# Tuning a nanobody against a Clostridium DUF1877 protein

An aspartate ends the target's chain, and in the folded protein it lies among other acidic side chains, not far from a small hydrophobic patch. This surface, on a DUF1877 family protein from Clostridium, was the site for a nanobody. All structures and binding effects described here, however believable, are computer predictions and were never measured.

Target sequence: MNFYIGNSIEQLNVDDKNVELDDEMMEYLYSIKEKIPFVAFFTIDPYSDMVVEKNEISDIISMCDYVVKKQRLNDYDESEDIILAIRELNSLCQNALKQSKKIIVIGD

Starting nanobody: QVQLQESGGGLVQAGGSLRLSCAASGNPFGINYMGWYRQAPGKEREFVAAIRKNGRTNYADSVKGRFTISRDNAKNTVYLQMNSLKPEDTAVYYCASRRTLYWGQGTQVTVSS

Predicted starting complex, target first:
């Protein structure tokens, strides 16, 4: 699924900057979901399109920060691609808040 | 609200090559995740290959190293380059988007020995 900065799907361009999470990345996050105290990300249906409101964006940023810190502290043998994608999602979400915009999720 | 049109199927000798095309129209975000499936007579439809917007690909083990999926975002088109074809590759090939939500009509690929 693909994450874009924007207020509606109709305002997006296909070439806009986005973060993509693939099946491997989603499987990882769901495998540790019970350990993550931030729930907004897990309410996203990866097979549908939706809008993430500004208050939920802050919760997703907190999830991204938590996962990156856990990887550092526990010496996880996770793919560098997964952690890089989580950092890119965090940056996209912070940029959306700076622009006073929402996140648009395009499902698989 | 994605329409998919396959082309490029045909008859080819074993060891030969074909290139399938899948042209998409309608919602431009509906092609962020595109795939190829195939169905041989009397068998279930099976996954062949998929490509994501970021260019990441996934292949069925039976086609790895022989088939290459690619995309041209300017043309809203996904390709399947099929090399070293075998009689076992004989099937109707379907393009799909949104995993399996939208399907094309299919294109026949026949590989003769």
């Amino acid at each position: 699924m693909n994450f874009y900065i924007g207020n509606s799907i109709e305002q997006l361009n296909v070439d806009d900057k986005n973060v993509e999470l693939d099946d491997e990345m989603m499987e990882y996050l769901y495998s540790i979901k019970e350990k993550i105290p931030f729930v907004a990300f897990f309410t996203i249906d990866p097979y549908s399109d939706m809008v993430v409101e500004k208050n939920e964006i802050s919760d997703i940023i907190s999830m991204c920060d938590y996962v990156v810190k856990k990887q550092r502290l526990n010496d996880y043998d996770e793919s560098e691609d997964i952690i890089l994608a989580i950092r890119e999602l965090n940056s996209l979400c912070q940029n959306a808040l700076k622009q006073s915009k929402k996140i648009i999720v395009i499902g698989d | 609200q994605v329409q998919l049109q396959e082309s490029g199927g045909g008859l080819v000798q074993a060891g030969g090559s074909l290139r399938l095309s899948c042209a998409a129209s309608g919602n431009p975000f509906g092609i962020n995740y595109m795939g190829w499936y195939r169905q041989a007579p009397g068998k279930e439809r099976e996954f062949v290959a998929a490509i994501r917007k970021n260019g990441r690909t996934n292949y069925a083990d039976s086609v790895k190293g022989r088939f290459t999926i690619s995309r041209d975002n300017a043309k809203n088109t996904v390709y399947l380059q099929m090399n070293s074809l075998k009689p076992e590759d004989t099937a109707v090939y379907y393009c799909a988007s949104r995993r399996t939500l939208y399907w094309g009509q299919g294109t026949q690929v026949t590989v003769s020995s």

Residues are numbered sequentially along each chain, without an antibody numbering scheme. Each design applied one or more swaps to the template, meaning the best nanobody so far, and was judged against it.

## Where CDR1 and CDR2 meet the target

The first design, Phe29Trp/Asn32Thr/Lys53Phe, underperformed the starting nanobody in silico. In CDR1, Phe29 had rested on the target's hydrophobic patch (Tyr4, Leu12, Asn13, Val14 and Ile106), and Asn32 had hydrogen-bonded to target Asn2. In CDR2, Lys53 had bonded to the backbone of target Val14, which a phenylalanine side chain cannot do. The variant had no reliable pose, so the cause remained open.

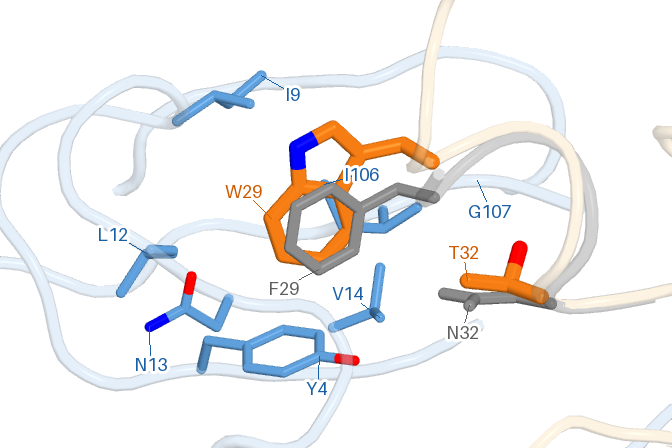
Phe29Trp and Asn32Thr near target Tyr4, Leu12, Val14 and Ile106, with old side chains gray, new ones orange and target residues blue. Here and below, any dashes link polar atoms that lie close in one sampled model; some don't hold up in repeat predictions, and the text doesn't count them.

Asn32Tyr/Tyr33Asp/Asn54Arg was predicted to be harmful. Binder Tyr33 had lain against the target's terminal Asp108, and Asn54 had hydrogen-bonded to target Glu20. No dependable pose emerged, though an aspartate facing Asp108 would plausibly be repelled.

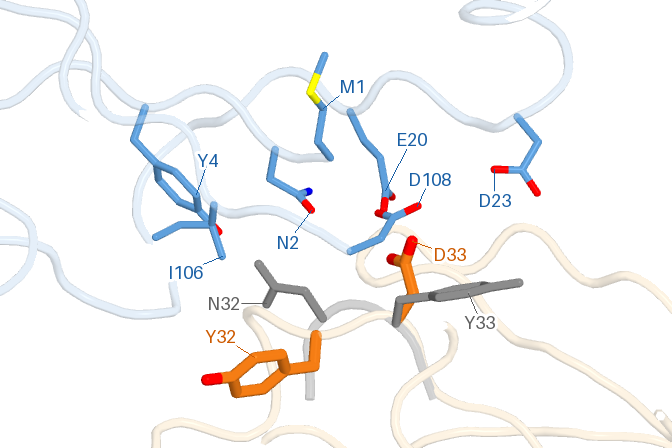
Asn32Tyr and Tyr33Asp, laid onto the earlier pose, near target Asn2, Glu20 and Asp108.

With Tyr33Trp/Asn54Ser/Asn58Arg, the modelled interface improved. Trp33 still covered target Asp108, and the smaller Ser54 kept a hydrogen bond to target Glu20 while giving up asparagine's packing and backbone bond. CDR2 position 58, previously without a steady partner, now formed salt bridges with the target's helical Asp23 and Glu27. Binder Lys53 gained a bridge to Asp15, and Arg52 lost one to Glu20. Added positive charge suited this acidic surface, but the comparison could not divide the credit. All three swaps entered the template.

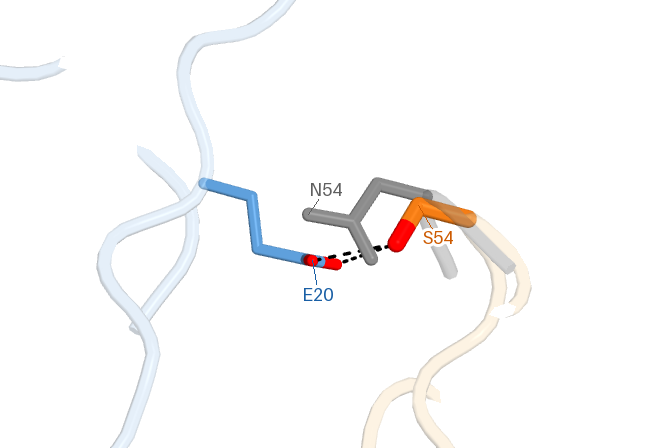
Asn54Ser beside target Glu20.

Asn32Tyr/Lys53Glu/Arg56Lys was predicted to destabilize the complex severely. Binder Asn32 had only grazed the target in this template, whereas Lys53 had paired with target Asp15 and Arg56 with Asp22. The variant could not be placed with confidence. Reversing the charge opposite Asp15 was a likely culprit, though not an isolated one.

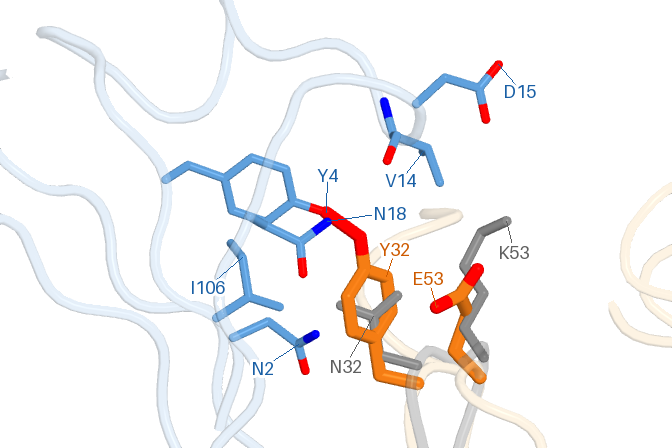
Asn32Tyr and Lys53Glu near target Asn2, Val14, Asp15 and Asn18.

## CDR2 and the acidic side chains

Lys53Arg alone outperformed the template in silico and was carried forward. Arginine kept the packing on target Val14 but lacked lysine's bridge to Asp15. Elsewhere, binder Arg56 gained a bridge to target Glu20 and Arg58 lost its bridge to Glu27. These mixed changes offered no clear explanation for the gain.

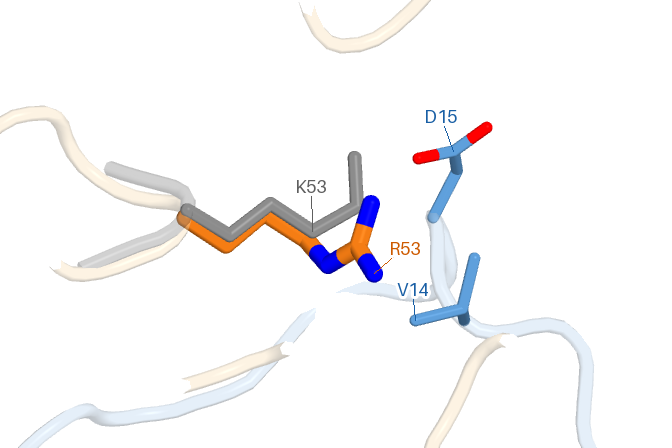
Lys53Arg beside target Val14 and Asp15.

Under Arg52Asn, the modelled interface deteriorated sharply. The CDR2 arginine had lain along target Glu20 and Asp22 while bridging to Asp23 and Asp108. Short, neutral asparagine managed only a hydrogen bond to Glu20. The nanobody shifted, picking up other polar contacts but losing Trp33's hold on Asp108 and Ser54's on Glu20. Arginine's reach and charge apparently helped fix the whole pose.

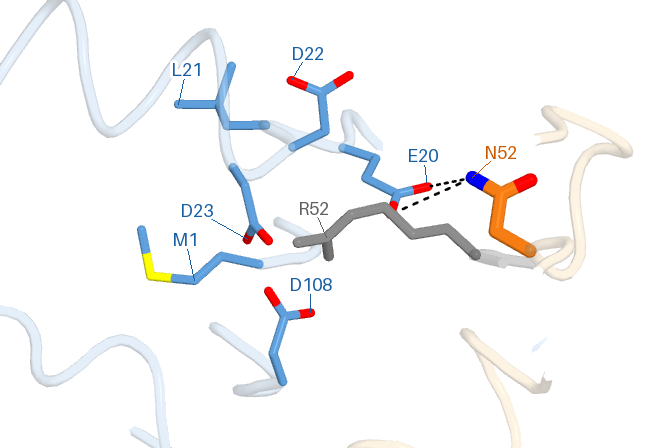
Arg52Asn among target Glu20, Asp22, Asp23 and Asp108.

## CDR1 and the hydrophobic patch

Phe29Ile was predicted to be harmful. Isoleucine still touched target Leu12, Val14 and Ile106, but no longer reached Tyr4, Ile9 or Asn13. New contacts from binder Asn32 and Arg53 did not compensate, suggesting that a branched aliphatic side chain covered the patch less well than a flat ring.

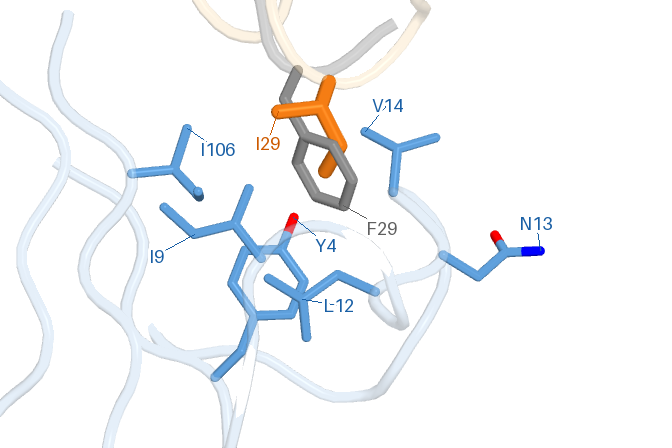
Phe29Ile against target Tyr4, Ile9, Leu12, Val14 and Ile106.

Phe29Tyr added just a hydroxyl, yet it underperformed by a wide margin in silico. Tyrosine left most of the patch, leaning on target Ile9 and hydrogen-bonding to its backbone. As the pose moved, binder Pro28 lost target Val14, and Arg98 in CDR3 traded Asp49 and Gly107 for Asp23. Probably the hydroxyl could not be accommodated where the plain ring had sat.

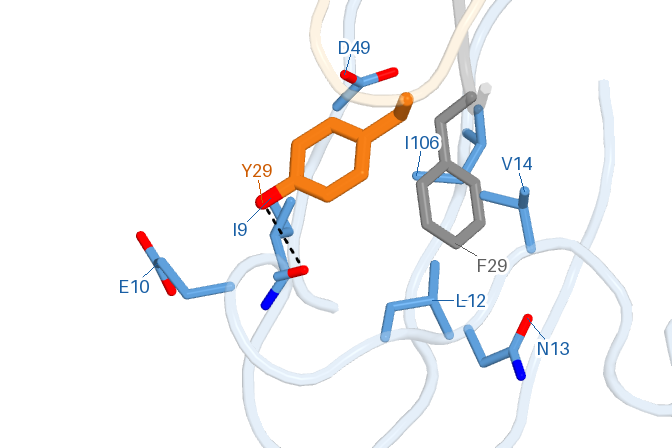
Phe29Tyr near target Ile9, Leu12, Val14 and Ile106.

Gly30Asp was predicted to stabilize the complex, and it joined the template. Neither glycine nor aspartate made steady contact with the target, but the bridges from binder Arg53 to Asp15 and from Arg58 to Glu27 appeared. Replacing a flexible glycine may have steadied CDR1, although the contacts did not establish a mechanism.

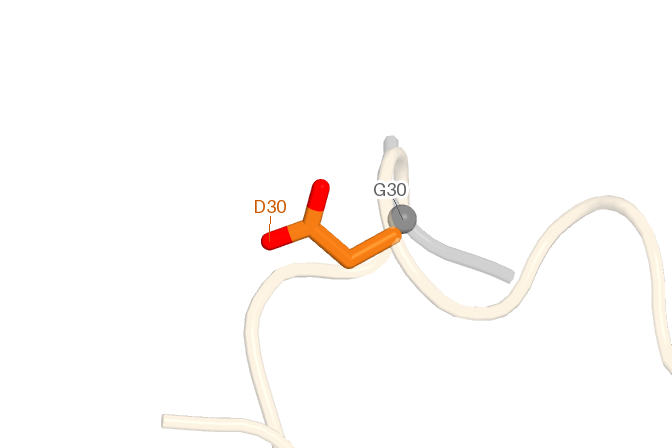
Gly30Asp, with no target residue close enough to be drawn.

## Contacts across all three loops

Asn32Leu/Arg58Lys/Arg98Lys was predicted to be harmless but no real advance, so the template stayed. Leu32 exchanged the hydrogen bond to target Asn2 for packing on Asn2, Val14 and Ile106. Lys58 held target Asp23 but lost Glu27, while Lys98 reproduced arginine's contacts with Asp49, the Gly107 backbone and Asp108. Binder Asp30 also came near the like-charged target Asp49. Gains and losses may have cancelled.

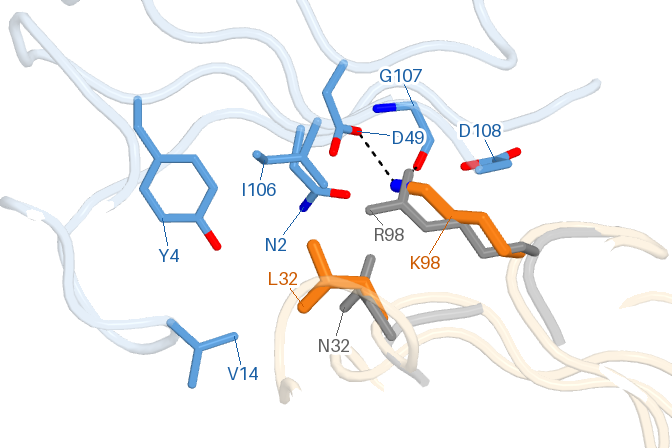
Arg98Lys and Asn32Leu near target Asn2, Val14, Asp49 and Asp108.

The modelled interface deteriorated badly with Phe29Ile/Asn32Asp/Arg58Glu, which yielded no trustworthy pose. Isoleucine had already done poorly alone. The other swaps added negative charge against an acidic target, most conspicuously where binder Arg58 had paired with Asp23 and Glu27, so repulsion may have compounded the loss.

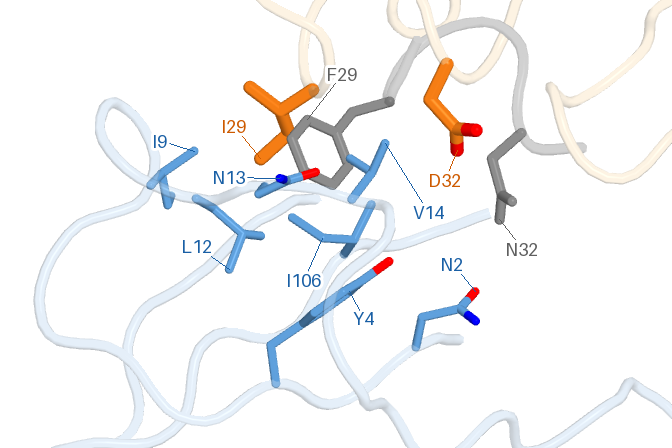
Phe29Ile and Asn32Asp near target Asn2, Tyr4, Val14 and Ile106.

Phe29Trp/Arg53His/Arg99Lys underperformed heavily in silico. Trp29 covered the whole patch and reached target Ile9, though binder Pro28 lost Val14. His53 stayed on Val14 but replaced the salt bridge to Asp15 with a hydrogen bond. In CDR3, Lys99 kept target Asp23 and Tyr47 while losing arginine's contact with Asp108. Weaker charge pairing could explain the result, as could tryptophan's bulk.

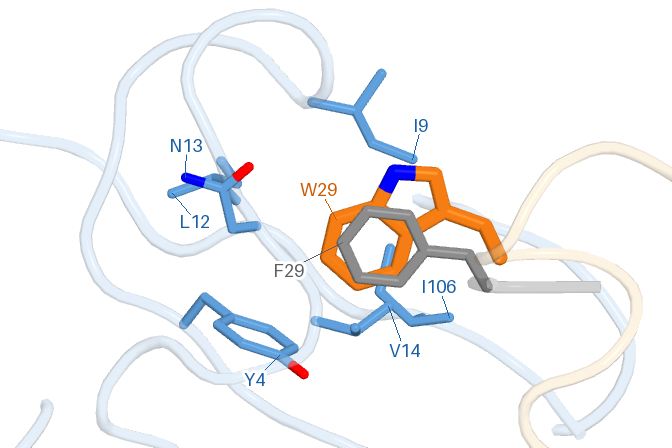
Phe29Trp against target Tyr4, Ile9, Leu12, Val14 and Ile106.

## Around Glu20 and Val14

Ser54Asn, a return to the starting residue, was predicted to be very harmful. Both side chains hydrogen-bonded to target Glu20, so the contacts did not account for the difference. Still, this single swap showed that serine mattered in the current template, perhaps because it fitted the CDR2 turn more easily.

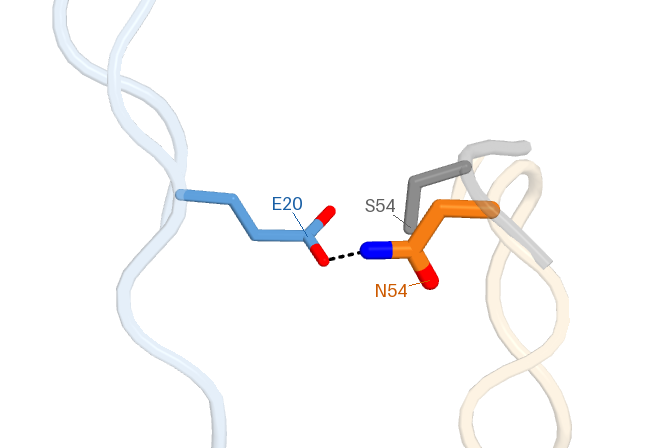
Ser54Asn beside target Glu20.

With Phe29Leu, the modelled interface deteriorated. Leucine retained target Val14 and Ile106 but let go of Tyr4, Leu12 and Asn13, and binder Asn32 lost its bond to Asn2. As with isoleucine, hydrophobicity seemed insufficient without the ring's breadth.

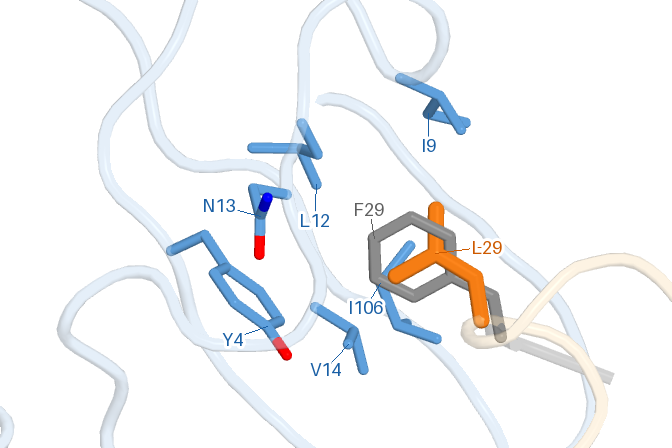
Phe29Leu against target Tyr4, Leu12, Val14 and Ile106.

Arg56Tyr was predicted to destabilize the complex greatly. Tyrosine still lay against target Asp22, but arginine's salt bridges to Glu20 and Asp22 were gone. Since packing survived, the positive charge was probably what this position had contributed.

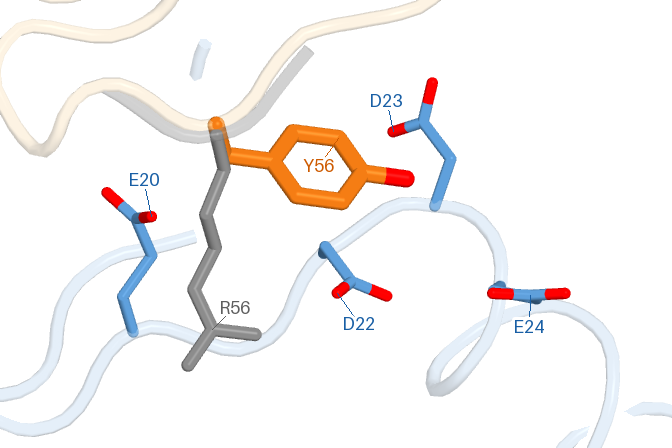
Arg56Tyr near target Glu20, Asp22, Asp23 and Glu24.

## The Asp23–Asp108 cluster and the patch beside it

Arg52His/Arg58Lys/Arg99Thr underperformed drastically in silico. All three binder arginines had bridged to target Asp23, and Arg52 and Arg99 had also reached Asp108. No convincing pose was found. Histidine is mostly neutral and threonine uncharged, so the cluster plausibly lost much of its countercharge. Lys58 had been tolerated in an earlier combination and was the weaker suspect.

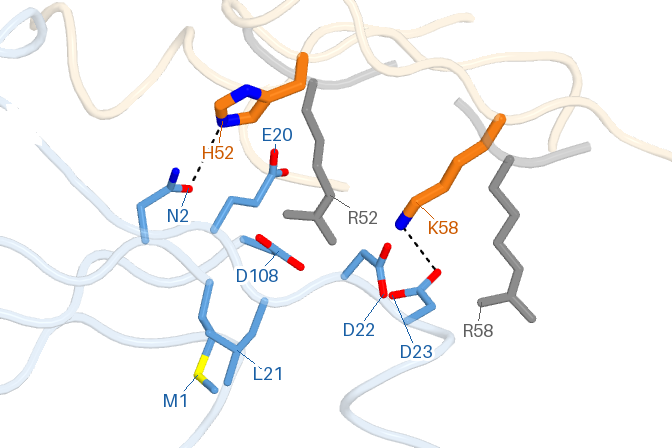
Arg52His and Arg58Lys near target Glu20, Asp22, Asp23 and Asp108.

For Phe29Lys, the prediction was of serious harm. Lysine abandoned the phenylalanine's partners and touched only target Ile9, while binder Arg58 lost its packing on Asp23 and its bridge to Glu27. Even on an acidic target, a positive charge evidently did not suit a spot where burial would strip away its water.

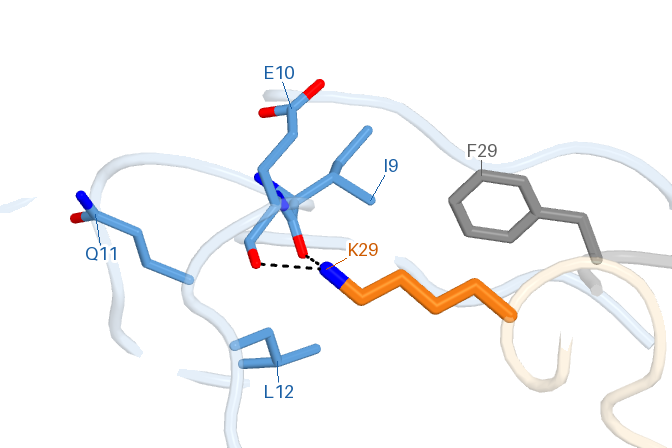
Phe29Lys, with the old binder laid onto the new pose, near target Ile9, Glu10, Gln11 and Leu12.

Phe29Met/Arg52Phe/Arg58Gly made the modelled interface deteriorate steeply. The design removed both the ring on the hydrophobic patch and the CDR2 arginines that had paired with target Asp23. Without a credible pose, these losses could not be weighed separately.

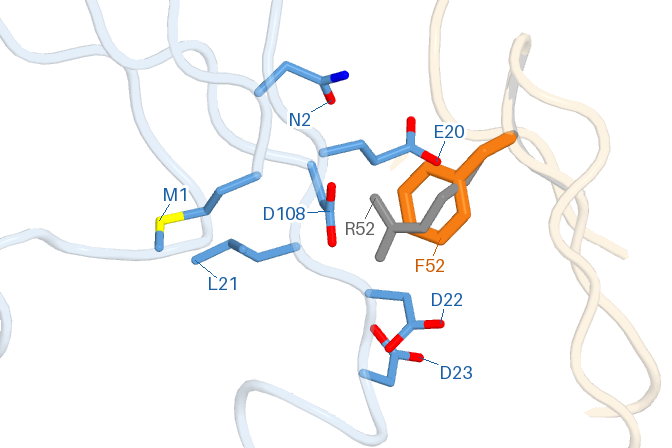
Arg52Phe, laid onto the earlier pose, among target Glu20, Asp22, Asp23 and Asp108.

Pro28Ala/Arg52Lys/Arg56Leu was predicted to be strongly destabilizing. Ala28 touched target Val14 as proline had. Lys52 kept the bridge to target Asp108 and found polar partners in Glu20 and Asn2, but lost Asp22 and Asp23. Leu56 merely rested on Glu20, without arginine's salt bridges. That echoed Arg56Tyr, although the other swaps may have contributed.

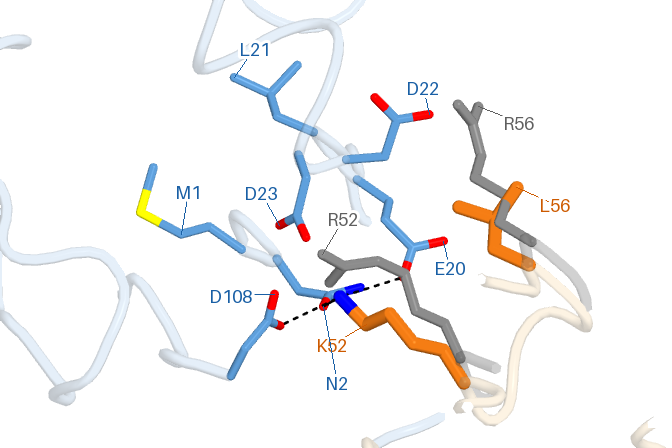
Arg52Lys and Arg56Leu near target Asn2, Glu20, Asp22, Asp23 and Asp108.

## What this target asks of a binder

The best design carried Gly30Asp/Tyr33Trp/Lys53Arg/Asn54Ser/Asn58Arg. It far outperformed the starting nanobody in silico, and its interface was predicted with confidence.

Final nanobody: QVQLQESGGGLVQAGGSLRLSCAASGNPFDINWMGWYRQAPGKEREFVAAIRRSGRTRYADSVKGRFTISRDNAKNTVYLQMNSLKPEDTAVYYCASRRTLYWGQGTQVTVSS

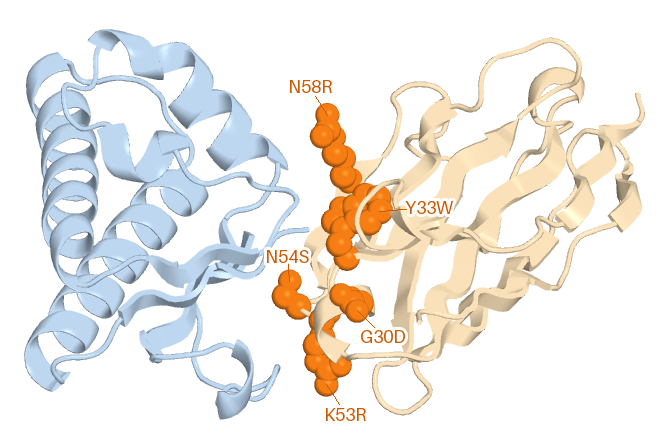
The final complex, with the target pale blue, the binder pale orange and side chains that differ from the start shown as orange spheres.

The predictions favor a plain aromatic ring on the hydrophobic patch. Binder Phe29 covered target Tyr4, Leu12, Asn13, Val14 and Ile106. Isoleucine and leucine covered less and fared worse, while tyrosine and lysine fared far worse. Tryptophan appeared only in losing combinations.

On the acidic surface, they favor long, positively charged side chains. Single swaps supported binder Arg52 facing target Asp23 and Asp108, Arg56 facing Glu20 and Asp22, and arginine over lysine at 53, beside Val14 and Asp15. Arg58 on Asp23 and Glu27, Arg99 on Asp23 and Asp108, and Arg98 on Asp49 completed the network, but were changed only in combination. Lysine at 58 and 98 was tolerated in a design that also carried leucine at 32.

The models also preferred a small serine at binder position 54, next to target Glu20, and aspartate over glycine at 30, which made no steady target contact. Trp33 on target Asp108 was retained, although its own contribution was never isolated. The predictions argue against polar groups at position 29, neutral replacements for Arg52 or Arg56 and, on the evidence of combined swaps, acidic side chains pointed at the target's carboxylates.